Reshaping a minibinder against S-adenosylmethionine decarboxylase

A histidine sits on one strand of this target, flanked by aromatic side chains and able both to pack against a partner and to hydrogen-bond with it. The target is S-adenosylmethionine decarboxylase from Flavobacteriaceae, or possibly one domain of it, and the binder was a three-helix protein of 86 residues.

Target sequence: MKKNNEKYIALKAEMFHFDTWLSTTNTDQLKHELETLLIDSGFNIVNFIEHNFPIKGYTAVWLLAESHLAIHTFPDQEKTYLQISSCNENKLAVLKQKIKIT

Starting binder: SNESSLKKLAEAYVYIAYRESLVEIESLGAVSEESARKVFEEVVERRTKGLFAQIEDPEELKRFMEELEKAFEEAFEAIKEELKNQ

Co-folded model of the target and the binder:
């Protein structure tokens, strides 16, 4: 967690990420719970994009001020891929502690 | 509507990759246009893997690739501007 006191640019040039697999593929549940999780973790949602792939599943992306969260559902495999990137290590840590979706 | 959301997805993922690439380019010292482009290409590929795993329709794939390329080139112009400021 703590960063060294390197050059000013090196401190600004850090990106943190988290990815995991979820067992739920329910799109309404995912949308509601993940959006609530983002808000509760202190992220500012700037945009939301979603797309249904008729054969393979659903994608949603929340664009955040300096972060993103994306999901890709695979209903035939009963799993969902979740990925997050953020320049804000603290907000990401809060999100990881609050996540309840499995 | 599906064409609109597919375009928006391509643009969103390129934007996500653009932000991440600026961090990686600076960290790696990728000061040349060629090296910066390679970093950006790798980040875009990495970020879009989940989408490509979901696309089975050939027409949808073709459309997505076209939108991704357009967005990529536009965003790379912005990367090149950032390189001038270094």
């Amino acid at each position: 967690m703590k960063k060294n006191n390197e050059k000013y640019i090196a401190l600004k040039a850090e990106m943190f990420h988290f990815d995991t697999w979820l067992s739920t593929t329910n799109t309404d549940q995912l949308k509601h719970e993940l959006e609530t999780l983002l808000i509760d973790s202190g992220f500012n949602i700037v945009n939301f994009i979603e797309h249904n792939f008729p054969i393979k599943g659903y994608t949603a992306v929340w664009l955040l001020a300096e972060s993103h969260l994306a999901i890709h559902t695979f209903p035939d495999q009963e799993k969902t891929y979740l990925q997050i990137s953020s320049c804000n290590e603290n907000k990401l840590a809060v999100l990881k502690q609050k996540i309840k979706i499995t | 509507s599906n064409e609109s959301s597919l375009k928006k997805l391509a643009e969103a993922y390129v934007y996500i990759a653009y932000r991440e690439s600026l961090v990686e380019i600076e960290s790696l010292g990728a000061v040349s246009e060629e090296s910066a482009r390679k970093v950006f290409e790798e980040v875009v590929e990495r970020r879009t893997k989940g989408l490509f795993a979901q696309i089975e329709d050939p027409e949808e794939l073709k459309r997505f690739m076209e939108e991704l390329e357009k967005a990529f080139e536009e965003a790379f112009e912005a990367i090149k501007e950032e390189l001038k400021n270094q």

Every structure and binding outcome here was computed, not measured.

That histidine is the target's His72. The binder's first helix ran from target His51 across Val61 and Leu63 to Met15, while its second helix met His72, Phe53 and Phe74. A script chose the mutations, and each variant was compared with the parent sequence, the best design up to that point. Mutated residues always belong to the binder, and the residues they touch belong to the target.

The first variant combined Ile16→Tyr, Glu20→Ile, Ala53→Leu and Gln54→Leu. Ile16 had packed against Leu63 and His68, Glu20 had grazed Met15, and Ala53 had rested on Phe74. Gln54 had hydrogen-bonded to Thr59, His72 and the backbone of Tyr58 and Thr73. In comparison to the parent sequence, this binder showed a large loss of predicted affinity. No reliable binding pose emerged. Leucine cannot form glutamine's side-chain hydrogen bonds, a plausible cause, though any of the four mutations could have contributed.

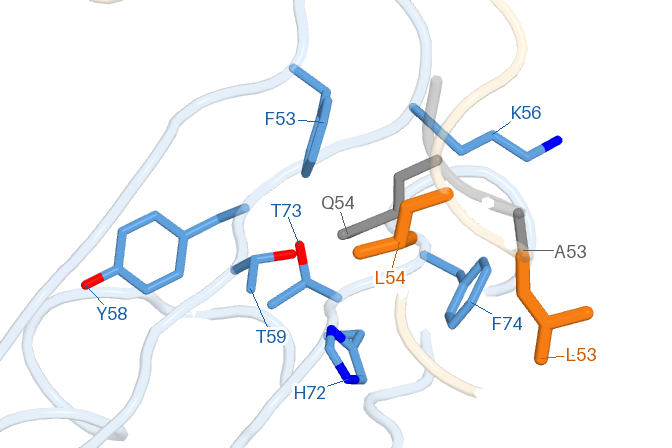
Gln54→Leu and Ala53→Leu near target Phe53, Thr59, His72 and Phe74, with old side chains in gray, new ones in orange and target residues in blue. Each close-up shows one of several predicted models, with close polar atoms joined by dashes; only those that persist from model to model count as bonds in the text.

Next came Ser32→Asp, Leu51→Ala, Ala53→Met and Ile55→Ala. Ser32 lay in a loop off the interface, Leu51 had touched Phe53, Thr59 and His72, Ala53 had touched Phe74, and Ile55 had touched Phe53. These mutations boosted predicted affinity, and all four entered the parent sequence. Ala51 made a backbone hydrogen bond to His72, Ala55 kept Phe53, and Met53 stayed on Phe74. The longer methionine may cover that ring better, but its contribution was not isolated.

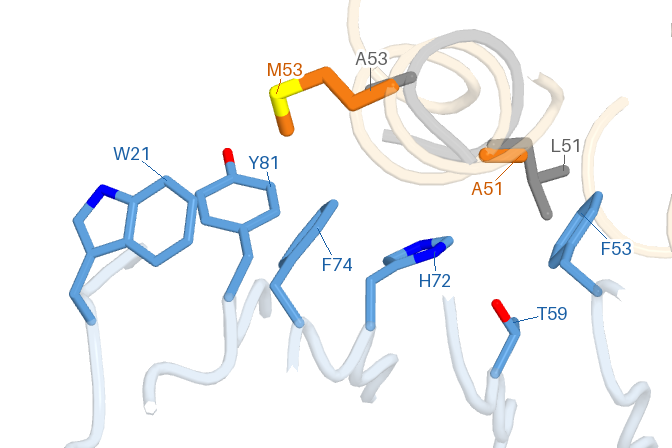
Leu51→Ala and Ala53→Met beside target Phe53, Thr59, His72 and Phe74.

Leu9→Ile and Tyr13→His changed the first helix. Leu9 had packed against Ile49, Phe53 and Thr59, and Tyr13 against Val61, Ala70 and His72, with a hydrogen bond to the last. In silico, the pair lowered affinity for the target. Ile9 traded Phe53 for Glu50, His51 and Val61, while His13 only brushed its neighbors. A smaller, more polar ring probably covered the Val61 patch less well.

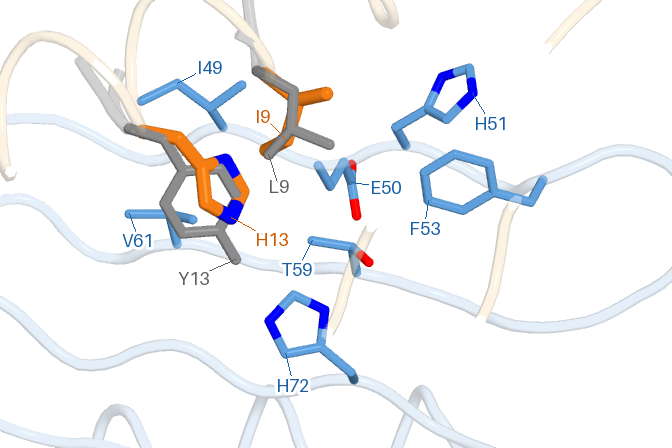
Leu9→Ile and Tyr13→His with target Ile49, Phe53, Thr59, Val61 and His72.

Another variant carried Leu9→Ser, Tyr13→Glu, Arg19→Ser and Gly50→Ala. Leu9 and Tyr13 had made the contacts just described, Arg19 had hydrogen-bonded to the backbone of Leu64 and Ser67, and Gly50 had hardly reached His72, Phe74 and Tyr81. Predicted affinity fell far below that of the parent sequence, and the binder could not be placed with confidence. Stripping two large packing groups and an arginine from one helix probably left too little to hold it.

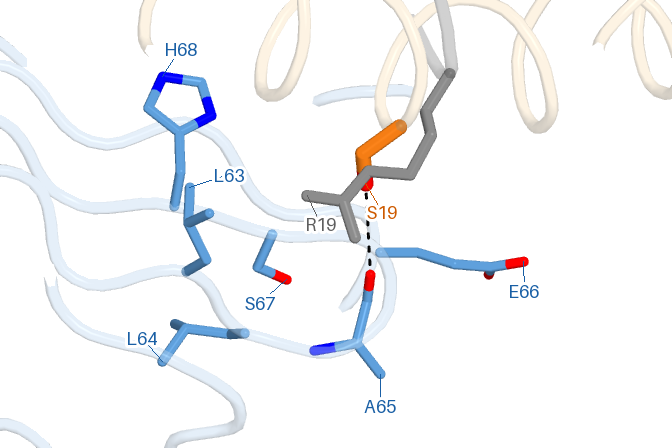
Arg19→Ser beside target Leu64, Ala65, Glu66 and Ser67.

Ser5→Arg, Ala51→Trp and Gln54→Ile were tried together. Ser5 had hydrogen-bonded to His51, Ala51 had bonded to His72 through its backbone, and Gln54 had held its polar network. The mutations severely compromised predicted affinity, leaving no trustworthy pose. Isoleucine offers no side-chain hydrogen bonds, and the bulk of tryptophan may have added crowding near His72.

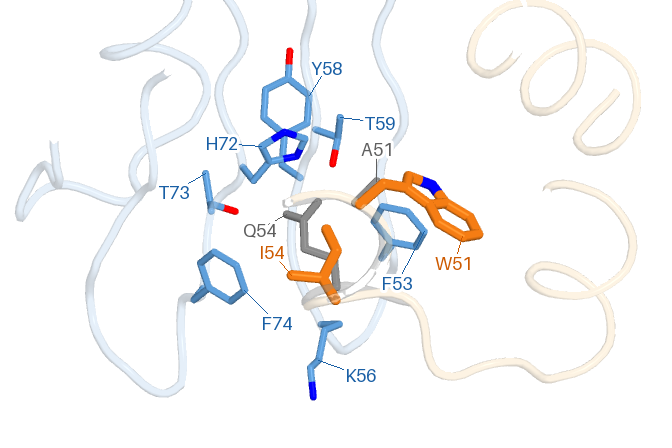
Gln54→Ile and Ala51→Trp among target Phe53, Tyr58, Thr59, His72 and Thr73.

Glu20→Phe, Lys49→Gln and Glu56→Arg followed. In the parent sequence, Glu20 had touched Met15 and hydrogen-bonded to Ser85, Lys49 had skimmed Tyr81, and Glu56 had formed a salt bridge with Lys56. In silico, this set sharply lowered affinity. Phe20 packed against Met15, His68 and Ser85 without the hydrogen bond, Gln49 made no lasting contact, and Arg56 paired with Asp76 instead. The new contacts apparently did not repay the loss of the two acidic side chains.

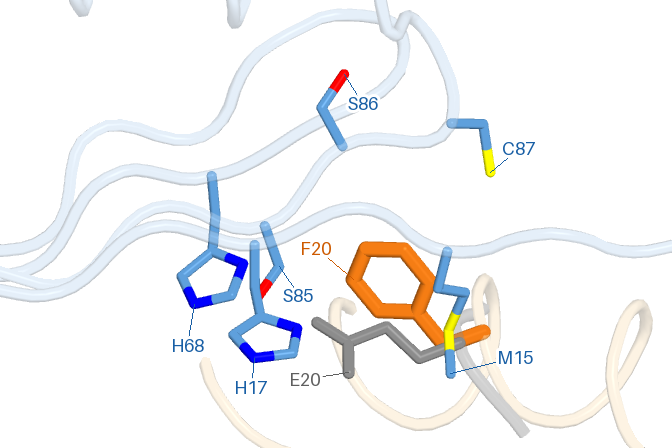
Glu20→Phe near target Met15, His68 and Ser85.

The next variant held Ile16→Leu, Glu20→Asn and Glu60→Asn. Ile16 had lain on Leu63 and His68, Glu20 had bonded to Ser85, and Glu60, in the third helix, had bonded to His51 while touching Phe53 and Pro54. Relative to the parent sequence, modelled affinity dropped steeply, and no dependable pose was found. Asparagine is shorter than glutamate and uncharged, so both hydrogen bonds may have been out of reach. The share owed to Leu16 is unknown.

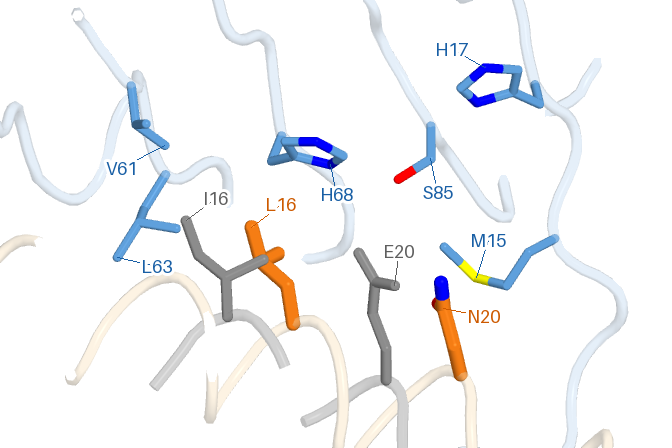
Ile16→Leu and Glu20→Asn with target Met15, Leu63, His68 and Ser85.

Lys8→Phe, Ile16→Arg and Lys49→Arg came next. The two lysines had only grazed Ile49 and Tyr81, respectively, whereas Ile16 had packed against Leu63 and His68. The mutations greatly compromised predicted affinity, and the pose was again uncertain. Arg16 is the likeliest cause, since it would put a long, charged side chain where a compact hydrophobic one had sat.

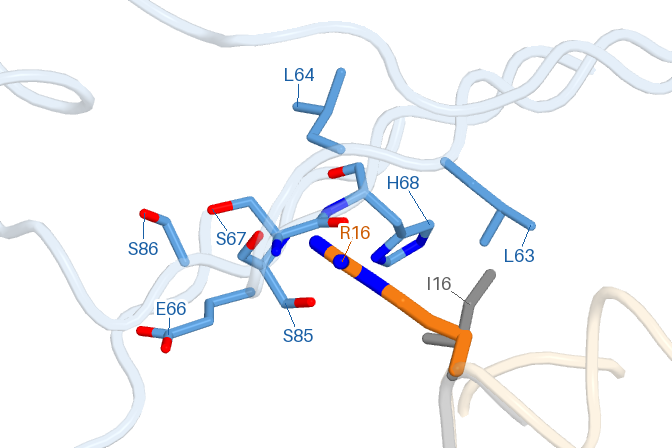
Ile16→Arg, with the variant laid onto the earlier design's pose, near target Leu63, Ser67 and His68.

Arg19→Asn was combined with Ala51→Leu and Ala55→Ile, both returns to starting residues. Arg19 had bonded to the backbone of the Leu64 to Ser67 turn, Ala51 to His72, and Ala55 had touched Phe53. In silico, affinity fell a long way. Leu51 and Ile55 recovered their original contacts, but Asn19 left the turn for Leu11. Arginine can reach several backbone carbonyls at once, and losing that reach was probably costly.

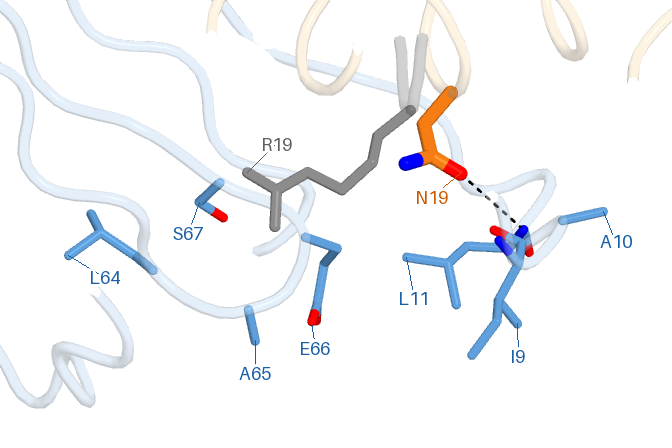
Arg19→Asn with target Leu11 and the stretch from Leu64 to Ser67.

Arg47→Glu and Gly50→Met altered the second helix. Arg47 had hydrogen-bonded to His17 and Gln83 and leaned on His68, while Gly50 had scarcely touched the nearby rings. In comparison to the parent sequence, this binder showed a gain in predicted affinity, and both mutations were carried forward. Glu47 hydrogen-bonded to His68 and Gln83, and Met50 packed against Trp21, His72, Phe74 and Tyr81. Flexible, sulfur-containing methionine suits aromatic pockets and probably filled space that glycine had left empty, although Glu47 may also have helped.

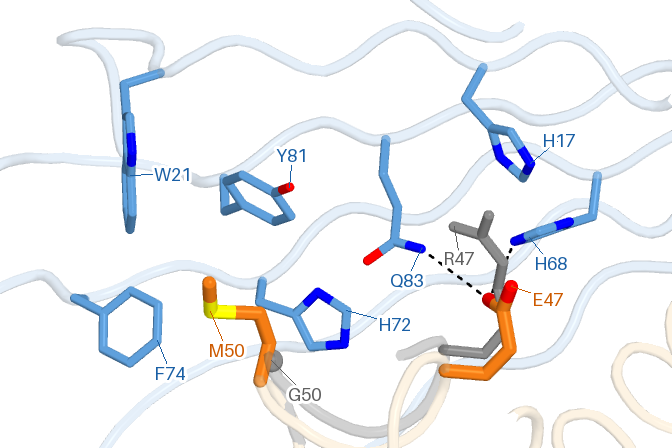
Arg47→Glu and Gly50→Met with target Trp21, His68, His72, Phe74, Tyr81 and Gln83.

Tyr13→Phe came with Val14→Ile and Ser35→Glu. Tyr13 had packed against Val61 and hydrogen-bonded to His72, and the other two had no lasting target contact. The mutations boosted computed affinity and joined the parent sequence. Phe13 kept Val61, and the binder's Gln54 gained a hydrogen bond to His72. Removing the hydroxyl may have freed the histidine for that partner. Ile14 and Glu35 stayed off the target, but could have helped by stabilizing their helices.

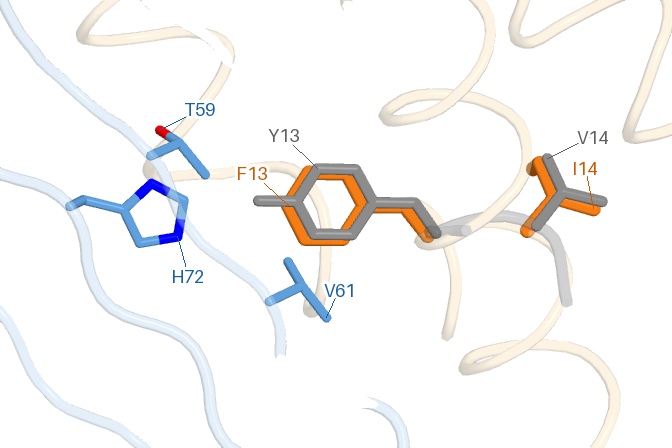
Tyr13→Phe and Val14→Ile near target Thr59, Val61 and His72.

Lys8→Arg, Leu9→Tyr and Tyr15→His were then tested. Lys8 had brushed Ile49, Leu9 had packed against Ile49, His51, Phe53 and Thr59, and Tyr15 had lain on Leu63. In silico, the trio lowered affinity. All three kept their partners, and Tyr9 added a hydrogen bond to Thr59. However, the binder's Gln54 lost its own bond to Thr59, so the tyrosine may have competed for it.

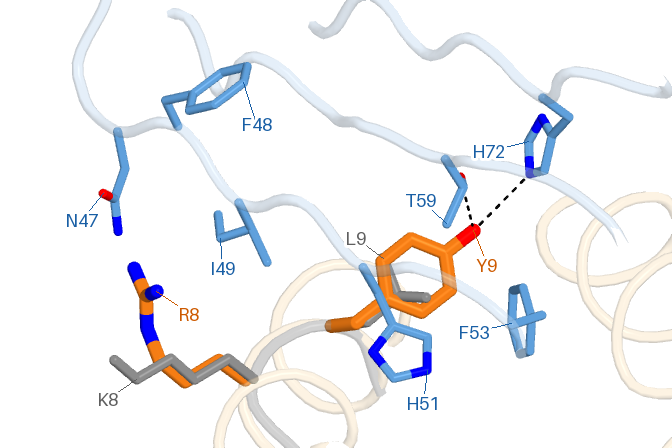
Leu9→Tyr and Lys8→Arg beside target Ile49, His51, Phe53 and Thr59.

Another variant carried Met50→Gly, Ala51→Leu and Gln54→Tyr. Met50 had filled the aromatic pocket, Ala51 had lightly touched Phe53 and His72, and Gln54 had bonded to Tyr58, Thr59, His72 and Thr73. This binder showed a loss of predicted affinity against the parent sequence. Gly50 and Leu51 made backbone hydrogen bonds to Lys56, and Tyr54 lay against Phe74, Gln77 and Lys79. Emptying the pocket and abandoning the glutamine's network probably outweighed these new contacts.

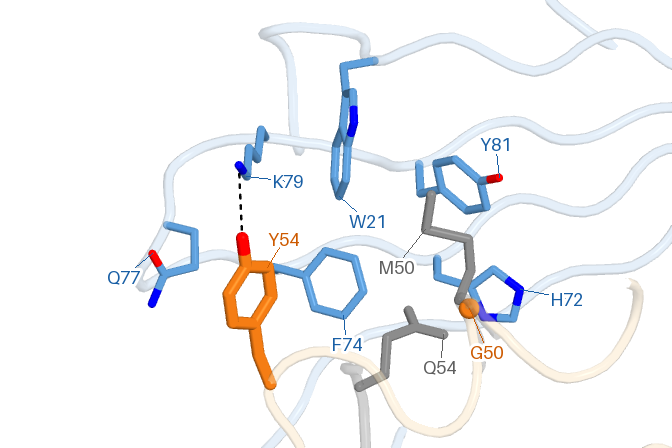
Gln54→Tyr and Met50→Gly, with the old binder laid onto the new pose, near target Trp21, His72, Phe74, Gln77 and Lys79.

Arg19→Lys, Leu28→Lys, Glu47→Gln and Ala55→Ile followed. Arg19 had bonded to the backbone of Leu64, Ala65 and Ser67, Leu28 lay off the interface, Glu47 had bonded to His68 and Gln83, and Ala55 had touched Phe53. The mutations left predicted affinity about the same and were not kept. Lys19 formed a salt bridge with Glu66, Gln47 retained His68, and Ile55 stayed on Phe53. Unlike serine or asparagine, lysine is long and positive, which may be what this turn needs.

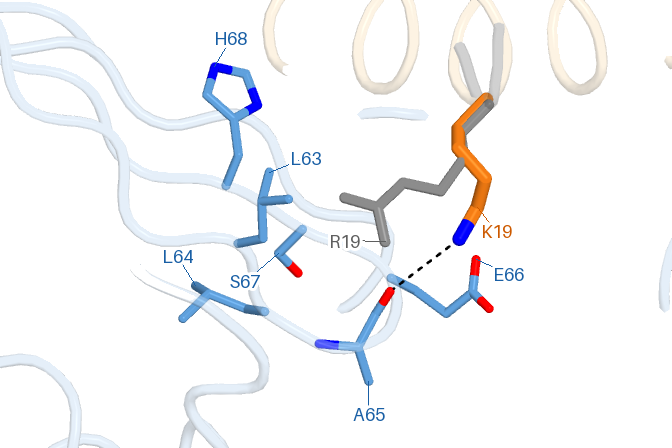
Arg19→Lys beside target Leu64, Ala65, Glu66 and Ser67.

Leu9→His was paired with Gly29→Leu. Leu9 had sat among Ile49, His51, Phe53 and Thr59, and Gly29 lay in a loop away from the target. In silico, the pair lowered affinity substantially. The pose shifted, His9 exchanged Phe53 for Val61, and the binder's Val23 lost Ala13 and Met15. A polar ring may suit this patch poorly, but replacing a loop glycine could also have strained the binder's fold.

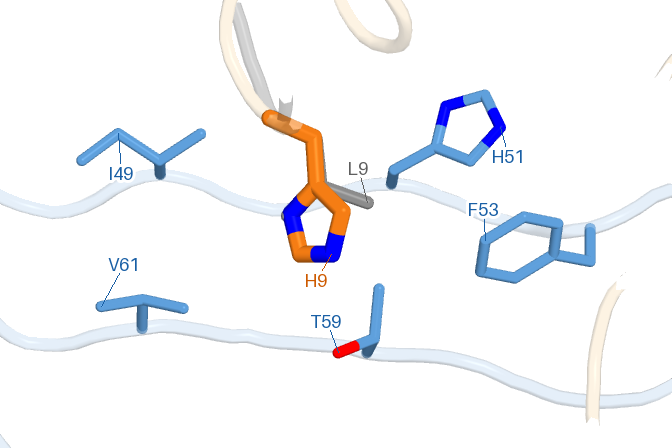
Leu9→His among target Ile49, His51, Phe53, Thr59 and Val61.

Glu26→Arg, Glu41→Asp, Met50→Phe and Met53→Leu came together. Neither glutamate had a stable target contact, while Met50 had occupied the pocket and Met53 had covered Phe74. Compared with the parent sequence, the binder lost predicted affinity. Phe50 and Leu53 touched the same residues as before, but the binder's Gln54 lost packing and a hydrogen bond with His72. A rigid ring may have fitted the pocket only at its neighbor's expense.

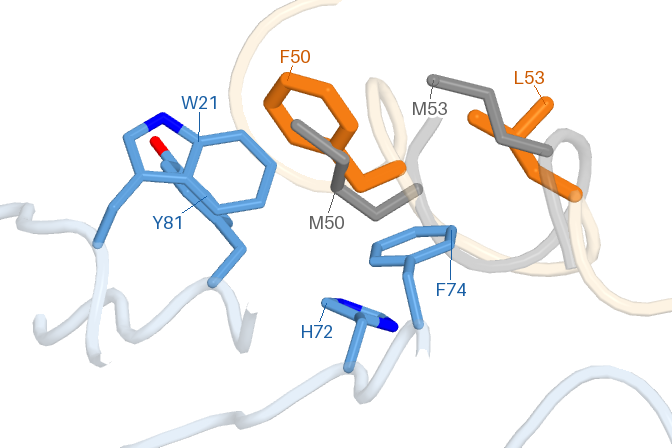
Met50→Phe and Met53→Leu with target Trp21, His72, Phe74 and Tyr81.

Ala51→Leu was tried with Asn85→Val. Ala51 had only skimmed Phe53 and His72, and Asn85 lay away from the target near the binder's end. The mutations had little effect on predicted affinity, so the parent sequence stood. Leu51 packed against Phe53, Thr59 and His72, while the binder's Glu47 lost its bonds to His68 and Gln83. Position 51 appeared to accept either size of side chain.

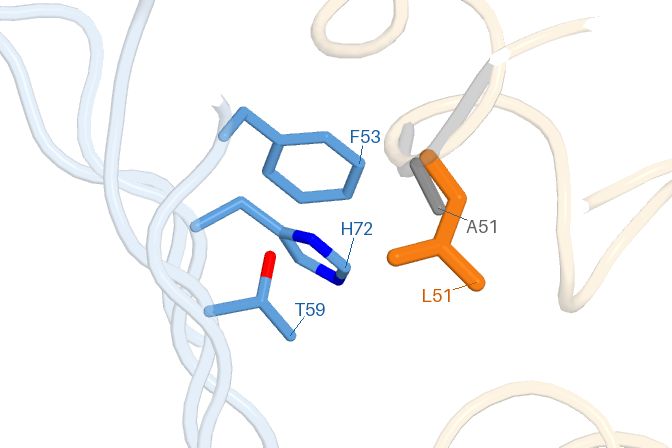
Ala51→Leu near target Phe53, Thr59 and His72.

Ala55→Ile was then paired with Met65→Gln. Ala55 had touched Phe53, and Met65 had no lasting target contact. In silico, the pair did not appreciably alter affinity, and neither was adopted. Ile55 touched only Phe53, so its extra bulk seemed to add little. Together with the preceding variant, this pointed to Arg19→Asn as the main cause of the earlier drop that accompanied Leu51 and Ile55.

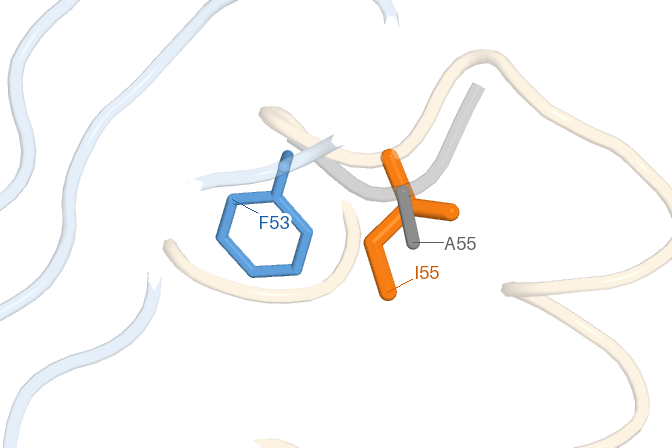
Ala55→Ile beside target Phe53.

Ala17→Val was combined with Met50→Ile. Ala17 had made no stable target contact, and Met50 had reached Trp21, His72, Phe74 and Tyr81. In comparison to the parent sequence, this binder showed a large loss of predicted affinity. Ile50 kept three of those rings but missed Trp21, suggesting that the shorter, branched side chain could not fill the pocket. Val17 stayed off the target, though it might have disturbed the binder's own packing.

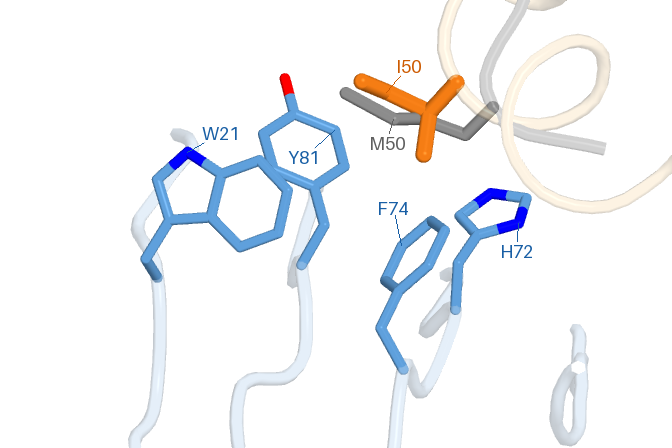
Met50→Ile with target Trp21, His72, Phe74 and Tyr81.

The best design overall was the parent sequence established by Tyr13→Phe, Val14→Ile and Ser35→Glu. It also carried Ser32→Asp, Arg47→Glu, Gly50→Met, Leu51→Ala, Ala53→Met and Ile55→Ala. Its interface was modelled with confidence, and its predicted binding was far better than that of the starting binder.

Final binder: SNESSLKKLAEAFIYIAYRESLVEIESLGAVDEEEARKVFEEVVERETKMAFMQAEDPEELKRFMEELEKAFEEAFEAIKEELKNQ

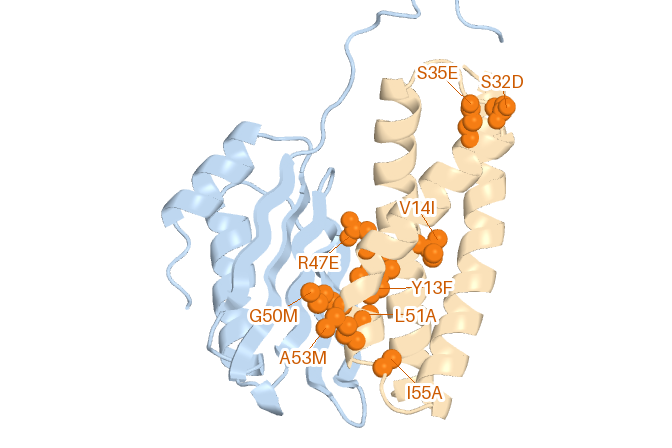
The whole final complex, with the target in pale blue, the binder in pale orange and side chains that differ from the start as orange spheres.

For this target, the predictions favor two complementary residues beside its His72: a flexible methionine at binder position 50, reaching into the pocket of Trp21, Phe74 and Tyr81, and a glutamine at 54, bonding to Thr59, His72 and the neighboring backbone. Along the first helix they favor hydrophobic side chains, with leucine at 9, phenylalanine at 13 and isoleucine at 16. Around this core they favor a long positive residue at 19 for the turn at target Glu66, glutamate or glutamine at 47 for His68, and glutamates at 20, 56 and 60 for target Ser85, Lys56 and His51. Methionine at 53 covers Phe74, while positions 51 and 55 tolerate either alanine or a larger aliphatic residue.

The predictions argue against polar or charged replacements at 9, 13 and 16, short side chains at 19, branched or rigid ones at 50, and giving up the glutamine at 54. Because the mutations came in groups, each of these preferences remains an inference.